# Mutating a nanobody against a DUF6678 family protein

The target is a DUF6678 family protein from Paludisphaera, or possibly one domain of it. Its site consists mostly of loops, including the chain's C-terminal stretch, with a few helical residues alongside.

Target sequence: MRAQERELEAWRRYVARENLVSAMNATKWREATEAMRGLAGGPPGFRIKDLQGLEPGPATVDREWIYHPRPWETIEWLDIGPDLRRDEIIATLKKVGAPISLEGGRVRIWGWLRPGVAPAFL

Starting nanobody (VHH) sequence: QVQLQESGGGLVQPGGSLRLSCAASGDISSFKSLGWYRQSPGKQRELVATINSSGHKFHVYSVKGRFTISRENAKNAWYLQMNSLKPEDTGVYYCHAAFRSGSDSWGQGTQVTVSS

Predicted starting complex, target first:
Amino acid sequence: MRAQERELEAWRRYVARENLVSAMNATKWREATEAMRGLAGGPPGFRIKDLQGLEPGPATVDREWIYHPRPWETIEWLDIGPDLRRDEIIATLKKVGAPISLEGGRVRIWGWLRPGVAPAFL
Amino acid sequence: QVQLQESGGGLVQPGGSLRLSCAASGDISSFKSLGWYRQSPGKQRELVATINSSGHKFHVYSVKGRFTISRENAKNAWYLQMNSLKPEDTGVYYCHAAFRSGSDSWGQGTQVTVSS
Repeated sequence: MRAQERELEAWRRYVARENLVSAMNATKWREATEAMRGLAGGPPGFRIKDLQGLEPGPATVDREWIYHPRPWETIEWLDIGPDLRRDEIIATLKKVGAPISLEGGRVRIWGWLRPGVAPAFL
Repeated sequence: QVQLQESGGGLVQPGGSLRLSCAASGDISSFKSLGWYRQSPGKQRELVATINSSGHKFHVYSVKGRFTISRENAKNAWYLQMNSLKPEDTGVYYCHAAFRSGSDSWGQGTQVTVSS
């Protein structure tokens, strides 16, 4: 409880200090996660960049859309794919209303925007 | 050195409408993205809507169908039409421009208050 409380306070200070702009909330992350888990053929592979975390390696792939050790609101961005169902993934996430762009063959969901970042939202 | 100024904020009842305007002090023809953001008390600034240089619009889910971003081609201005306003839309609204150079500009904000 105390460790989790300290982590939340540090996160809030970081967000304020860096002037980060929110693009998602817990509800929207849950809806996006549920939508991806419900795709025909099973959940797509993804990788996460957390706030203050390292960028994931090029080979990083996770398929467990129900597990994240920190609150979903701490995700800076999440990349999906590459996946042959890209058009279906895009259409599904548009219905959810998630802020997405194409990044090097992957579909990126944006959780936070840093100063000067202006993704080409779909 | 483009400067942005919002206008059109105010006090409105739930279900009401407002139209926000952003006026730019200089040429914005090199823009990559124009946008509207908002910040409620005690919360972080959040994305509301963007329009890119090809005219493609994006609206976050919480405002989709209620808010519309637009731009006038002949003017250095863009707008946010806000319909069916809810108390949770209350906040300071900022306009934003991102340019192909990588630079960006923010307005100083206009208050929107939705209250009975």

All structures and binding effects described here are computed predictions, not experimental findings. Residues are numbered sequentially along each chain.

At the start, the binder's framework lies against target Val21, Ser22 and Ala23, while its CDR loops reach the C-terminal stretch. Each mutant is made from the best design so far and compared with it.

## T50G, F58W and D104E

In the binder, Thr50 grazes target Phe121, Phe58 rests against target Ala98, Pro99 and Phe121, and Asp104 hydrogen-bonds to the backbone of target Gly116. Do T50G, F58W and D104E make this a weaker binder?

Yes, it is predicted to be much weaker, so the starting design stays. The mutant cannot be placed reliably on the target, and the three mutations' effects cannot be separated.

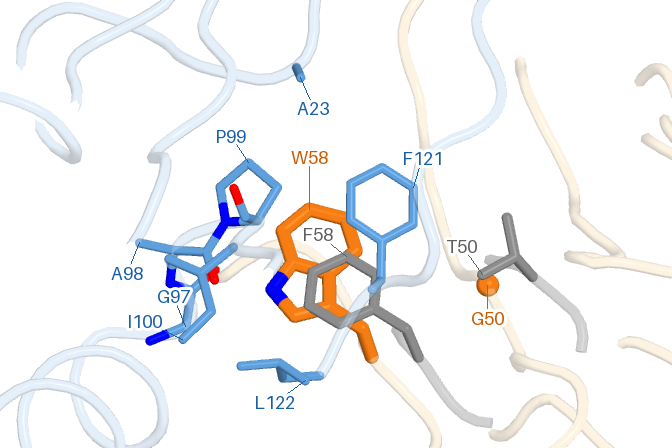
F58W and T50G, with old side chains gray, new ones orange and target residues blue, including Ala98, Pro99 and Phe121. These views use one predicted model apiece and draw its polar contacts as dashes; the text counts only contacts that most of the models share.

## F58L

The ring of binder Phe58, in CDR2, meets target Ala98, Pro99 and Phe121. Would F58L tighten or loosen the grip on the target?

It is predicted to loosen it greatly and is discarded. No dependable binding arrangement emerges. Leucine is also hydrophobic, so the flat ring probably matters for fitting against the target's proline and phenylalanine.

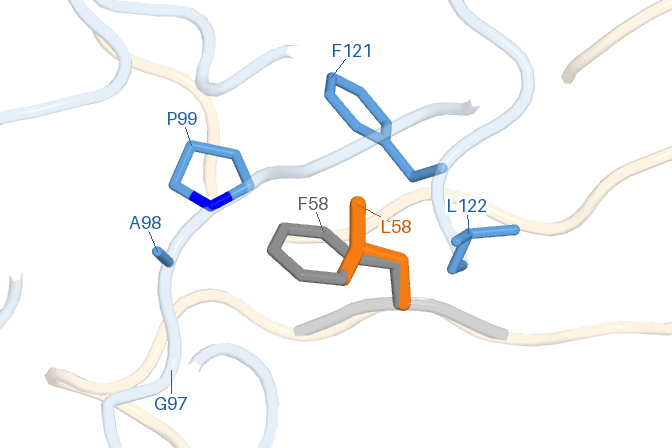
F58L overlaid on the earlier design's pose, near target Ala98, Pro99 and Phe121.

## H56I

Binder His56, also in CDR2, hydrogen-bonds to the backbone of target Phe121 and leans on target Leu122. Would you keep the H56I mutant or drop it?

Drop it; predicted binding suffers. Its position on the target is uncertain. Isoleucine's side chain cannot hydrogen-bond, and a polar residue may be better suited beside this exposed backbone.

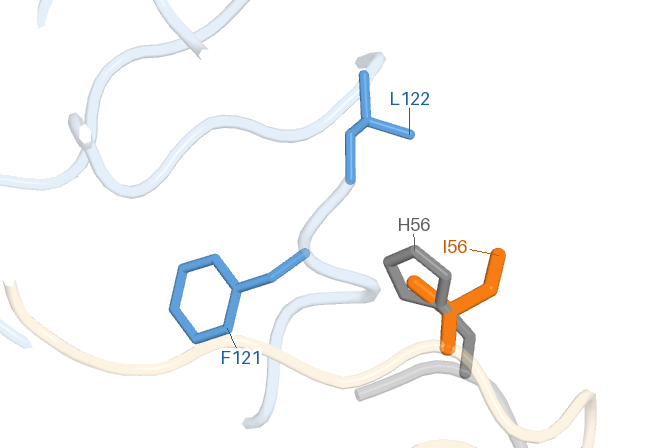
H56I beside target Phe121 and Leu122.

## D104H

Binder Asp104, in CDR3, hydrogen-bonds to the backbone of target Gly116. How is binding affected by D104H?

Positively, in the prediction, making this the best design so far. His104 gives up the hydrogen bond and lies against target Pro115 and Gly116. Its ring likely covers this part of the loop better than a small, charged carboxylate does.

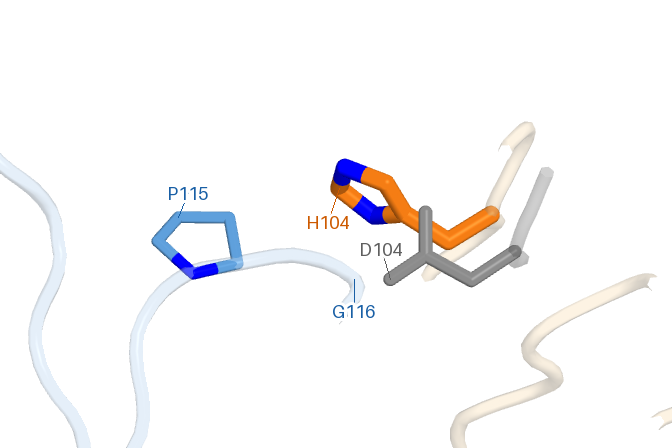
D104H beside target Pro115 and Gly116.

## A98T and H104L

The binder's own Ala98, in CDR3, brushes target Gly116 and Ala118, while its His104 covers target Pro115 and Gly116. Is the mutant with A98T and H104L a stronger binder than the best design so far?

No, it is computed to be far weaker, and neither mutation is kept. Binder Thr98 skims target Ala118 and binder Leu104 meets target Pro115, but neither reaches Gly116. That loss may contribute, though either mutation could be responsible.

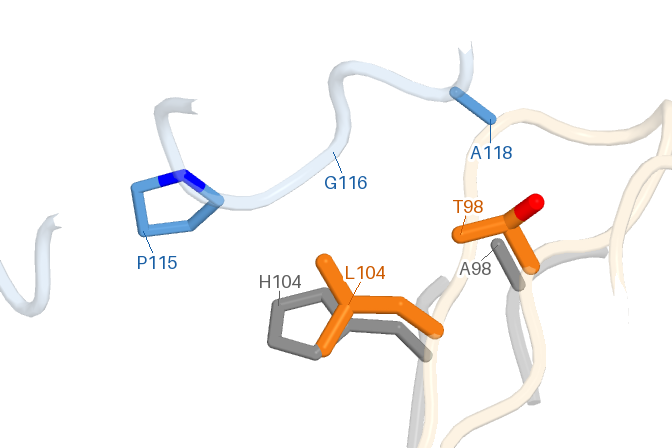
H104L and A98T with target Pro115, Gly116 and Ala118.

## F58S

Binder Phe58 now contacts target Pro99 and Phe121. What impact does F58S have on binding strength?

Predicted strength decreases sharply, so Phe58 stays. The modelling finds no convincing complex. Small, polar serine probably leaves bare the nonpolar patch that the ring covers.

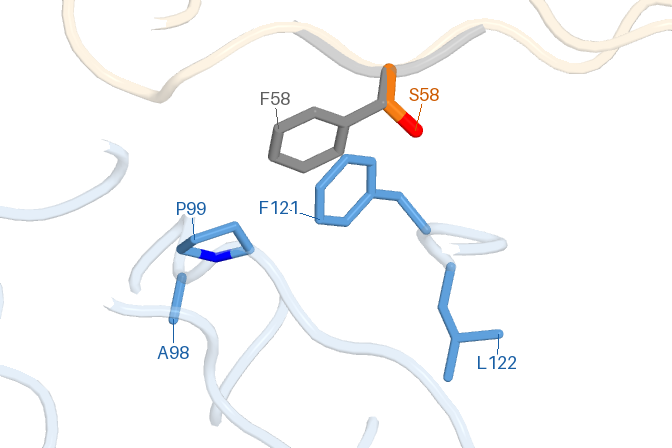
F58S overlaid on the earlier design's pose, near target Ala98, Pro99 and Phe121.

## A98D

Binder Ala98 makes only faint contact with target Gly116 and Ala118. Does A98D make the nanobody a weaker binder?

Yes, it is expected to be far weaker and is set aside. There is no trustworthy placement to inspect. Aspartate may bring both bulk and charge into a tight space with nothing to balance that charge.

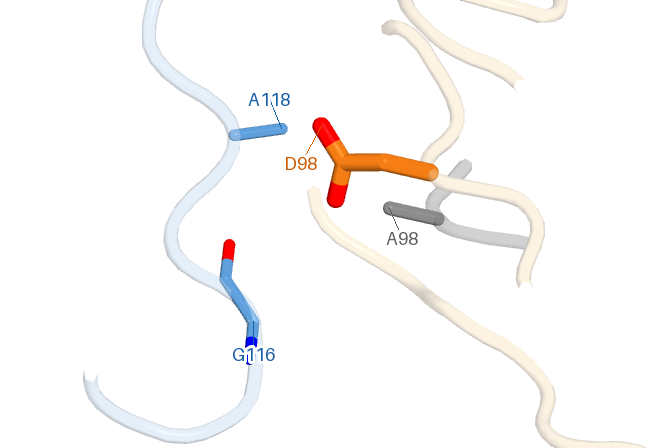
Binder mutation A98D near target Gly116 and Ala118.

## S33D

Binder Ser33, in CDR1, sits against target Ala118. Would S33D tighten or loosen the grip?

It loosens the modelled grip considerably, and serine is retained. How the mutant would sit is unresolved. A carboxylate is plausibly a poor neighbour for alanine's methyl group and nearby backbone carbonyls.

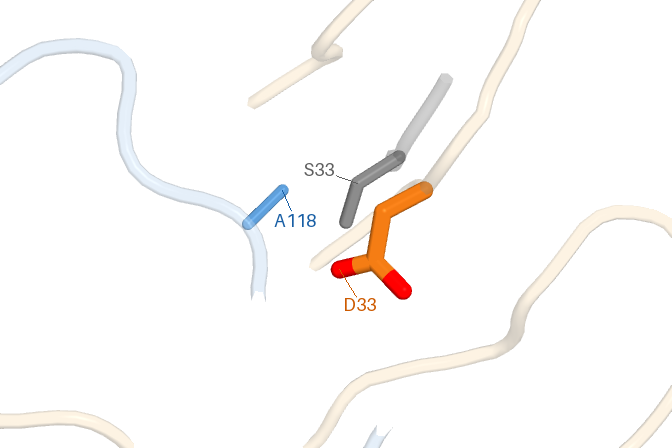
S33D beside target Ala118.

## N52S, H56N and H104N

Binder Asn52 has no lasting target contact. Binder His56 engages target Phe121 and Leu122, and binder His104 covers target Pro115 and Gly116. Would you keep or drop the mutant with N52S, H56N and H104N?

Either way; predicted binding hardly shifts, and the best design so far stands. The new Ser52, Asn56 and Asn104 only graze target Ala120, Phe121 and Gly116, respectively. Binder Phe58 gains target Ala98, while binder Lys32 loses target Ala118. Gains and losses may cancel.

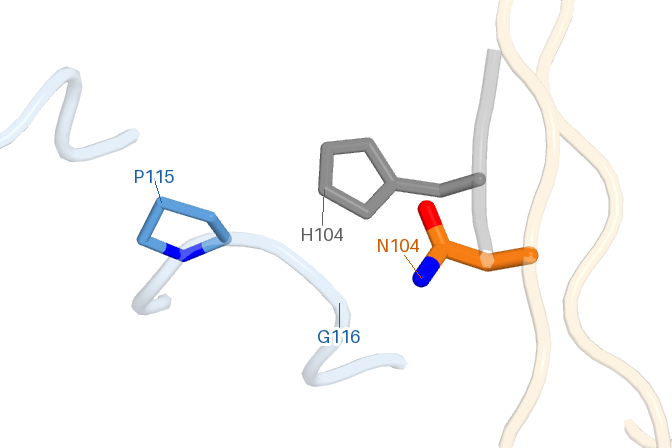
H104N beside target Pro115 and Gly116.

## S33Y

The short side chain of binder Ser33 touches target Ala118. How is binding affected by S33Y?

Very negatively, according to the prediction, so the mutation is dropped. The mutant has no well-defined place on the target. Tyrosine retains a hydroxyl but carries it on a large ring, probably too bulky this close to the target loop.

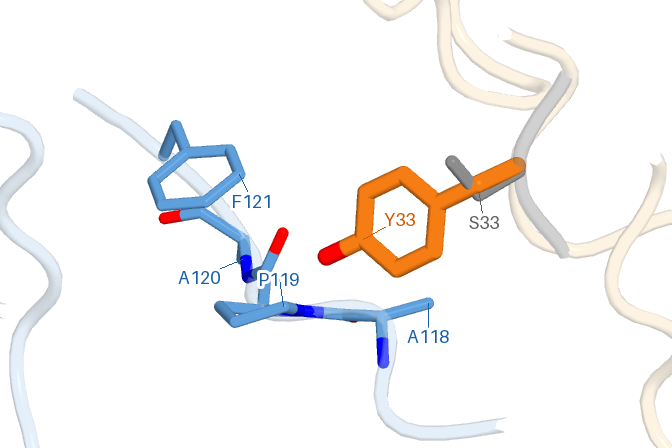
S33Y overlaid on the earlier design's pose, along target Ala118 to Phe121.

## H56N, A98G and S103R

Binder His56 bonds to the backbone of target Phe121 and touches Leu122. In CDR3, Ala98 brushes target Gly116 and Ala118, and Ser103 has no regular partner. Is the mutant with H56N, A98G and S103R a stronger binder than the best design so far?

Yes, it is predicted to be stronger, and all three mutations carry forward. Binder Asn56 keeps only the Leu122 contact, Gly98 skims target Ala118, and Arg103 stays unengaged.

Elsewhere, binder Ser33 gains a hydrogen bond to the backbone of target Pro119, and binder Asn52 meets target Ala120. Binder Lys32 shifts from target Ala118 to Pro119, and binder His104 loses target Pro115. The loops may settle more favorably, but no single mutation can be credited.

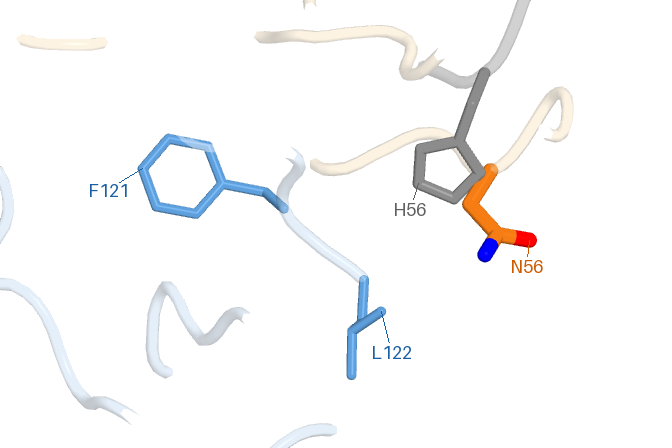
H56N beside target Phe121 and Leu122.

## T50V

Binder Thr50, in CDR2, now presses against target Phe121. What impact does T50V have on binding strength?

Computed strength decreases steeply, so threonine stays. Val50 still contacts Phe121, but binder Ser33 loses its hydrogen bond to target Pro119. The two side chains are similar in shape, suggesting that threonine's hydroxyl helps position the binder's loops.

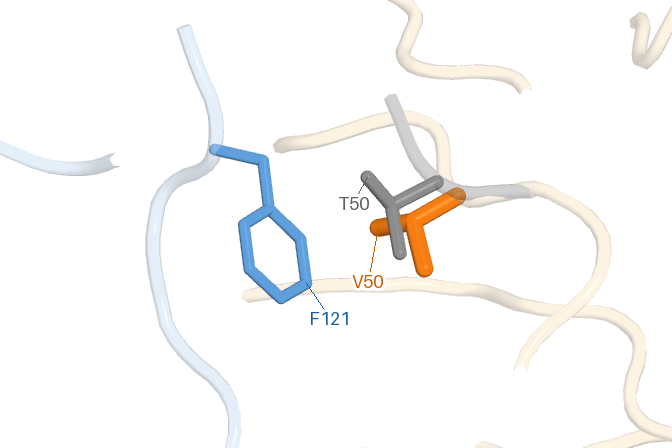
T50V beside target Phe121.

## N56H, G98A and R100L

Binder Asn56 touches target Leu122, binder Gly98 skims target Ala118, and Arg100 in CDR3 has no consistent contact. Do N56H, G98A and R100L make this a weaker binder?

Yes, weaker in the prediction, and none is kept. Binder His56 and Leu100 hold no stable contact, while binder Ala98 brushes target Gly116 and Ala118. Binder Glu46, Tyr61 and His104 gain target Ser22, Gly97 and Pro115, respectively. However, binder Lys32 loses target Pro119, and binder Ser33 loses both its Ala118 contact and its Pro119 hydrogen bond. These CDR1 losses may outweigh the gains.

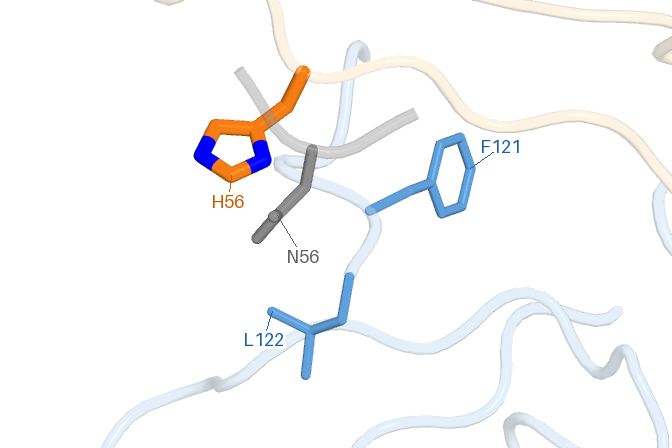
N56H near target Phe121 and Leu122.

## S33L

Binder Ser33 touches target Ala118 and hydrogen-bonds to the backbone of target Pro119. Would S33L tighten or loosen the grip?

It is expected to loosen it greatly and is rejected. No reliable complex is found. Leucine adds bulk and removes the hydroxyl, where a small hydrogen-bond donor seems to fit best.

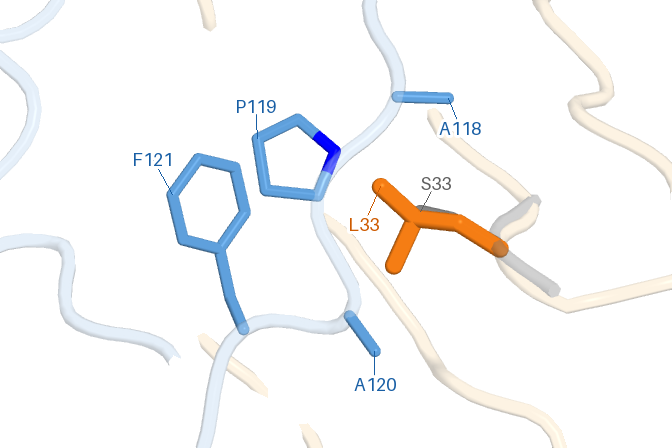
S33L overlaid on the earlier design's pose, along target Ala118 to Phe121.

## T50S, K57R and F58P

In the binder's CDR2, Thr50 meets target Phe121, Lys57 grazes target Leu122, and Phe58 covers target Gly97, Ala98, Pro99 and Phe121. Would you keep or drop the mutant with T50S, K57R and F58P?

Drop it; modelled binding suffers badly. Its bound arrangement is unclear. Losing the ring is a likely cause, given F58L and F58S, although the other mutations may contribute.

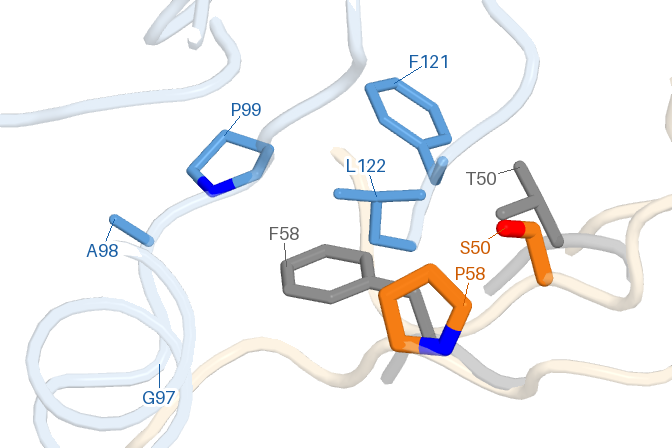
F58P and T50S with target Gly97 to Pro99, Phe121 and Leu122.

## N52S

Binder Asn52, in CDR2, now rests on target Ala120 and hydrogen-bonds to the backbone of target Phe121. How is binding affected by N52S alone?

Positively, by prediction, and this becomes the best design so far. Ser52 keeps the Ala120 contact but loses the hydrogen bond, so the contacts do not explain the gain. A shorter side chain may simply fit with less strain.

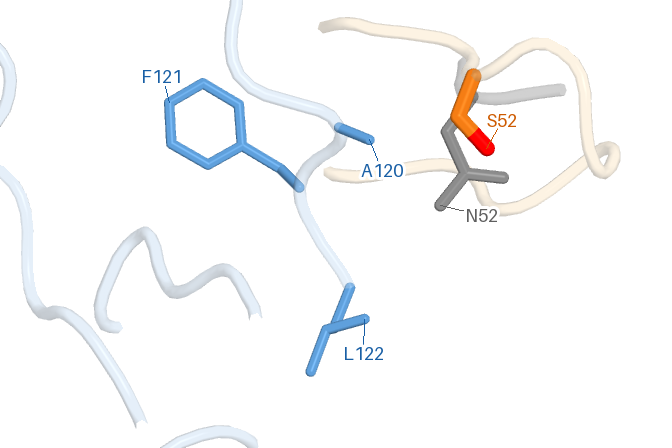
N52S beside target Ala120, Phe121 and Leu122.

## S33T and R100E

Binder Ser33 touches target Ala118 and bonds to the backbone of Pro119, while binder Arg100 has no settled target partner. Is the mutant with S33T and R100E a stronger binder than the best design so far?

Yes, it is computed to be stronger, and both mutations are kept. Binder Thr33 retains serine's contacts and adds a hydrogen bond to the backbone of target Ala118. Its methyl group may help orient the hydroxyl. Binder Glu100 remains unengaged, but the charge reversal could also contribute.

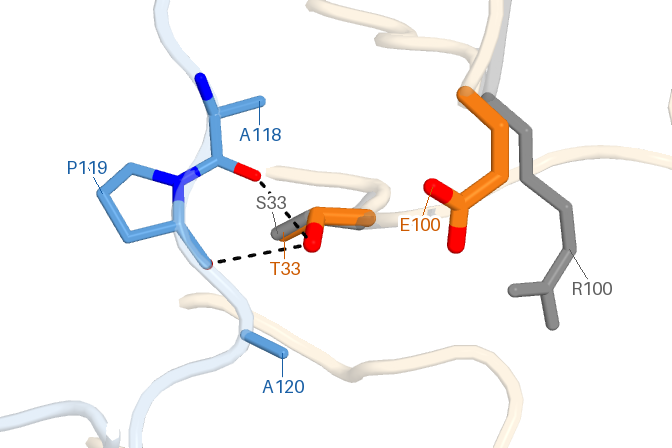
S33T and R100E with target Ala118, Pro119 and Ala120.

## K32P, T33V and F58H

Binder Lys32 brushes target Ala118 and Ala120, and binder Thr33 bonds to the target backbone at Ala118 and Pro119. Binder Phe58 covers target Gly97 to Pro99 and Phe121. What impact do K32P, T33V and F58H have on binding strength?

Predicted strength decreases greatly, and all three are dropped. The mutant cannot be positioned with any certainty. Proline may distort CDR1, valine lacks the hydroxyl, and histidine makes the ring more polar; any of these could matter.

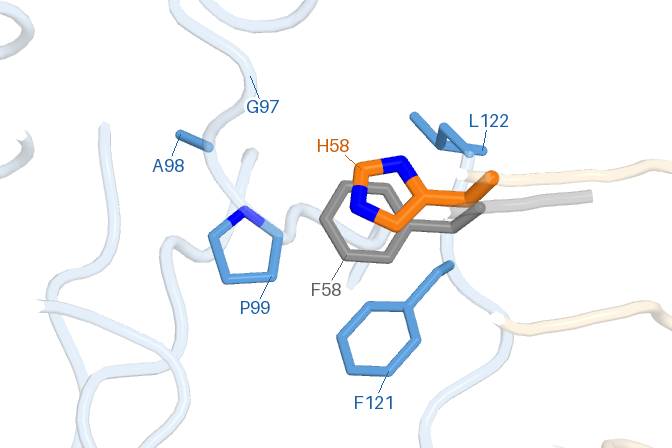
F58H with target Gly97 to Pro99, Phe121 and Leu122.

## The resulting design

The best design overall carries S33T, N52S, H56N, A98G, R100E, S103R and D104H. It is predicted to bind far better than the start, and its interface is modelled with confidence.

Final sequence: QVQLQESGGGLVQPGGSLRLSCAASGDISSFKTLGWYRQSPGKQRELVATISSSGNKFHVYSVKGRFTISRENAKNAWYLQMNSLKPEDTGVYYCHAGFESGRHSWGQGTQVTVSS

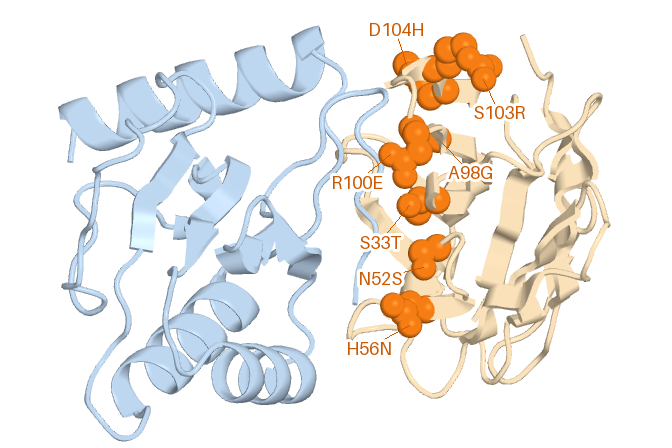
The whole final complex, with the target pale blue, the binder pale orange and side chains that differ from the start as orange spheres.

## What this target wants from a binder

The modelled interface rests on a framework that these mutants leave untested. Binder Arg45 and Leu47 pair backbone to backbone with target Ser22, binder Tyr37 and Trp106 contact target Val21, and binder Gln44 meets target Val15 and Trp112.

In the binder's loops, the predictions favor phenylalanine at 58 against target Pro99 and Phe121, and histidine over aspartate at 104 against target Pro115 and Gly116. Along target Ala118 to Phe121, they favor small hydroxyl-bearing binder residues: threonine or serine at 33, threonine at 50 and serine at 52. Binder Asn56, Gly98, Glu100 and Arg103 are supported only in combinations, as is the choice of threonine over serine at 33.

The predictions argue against removing the binder's ring at 58 or its hydroxyl at 50. They also disfavor bulky side chains at 33, aspartate at 33 or 98, and isoleucine at 56.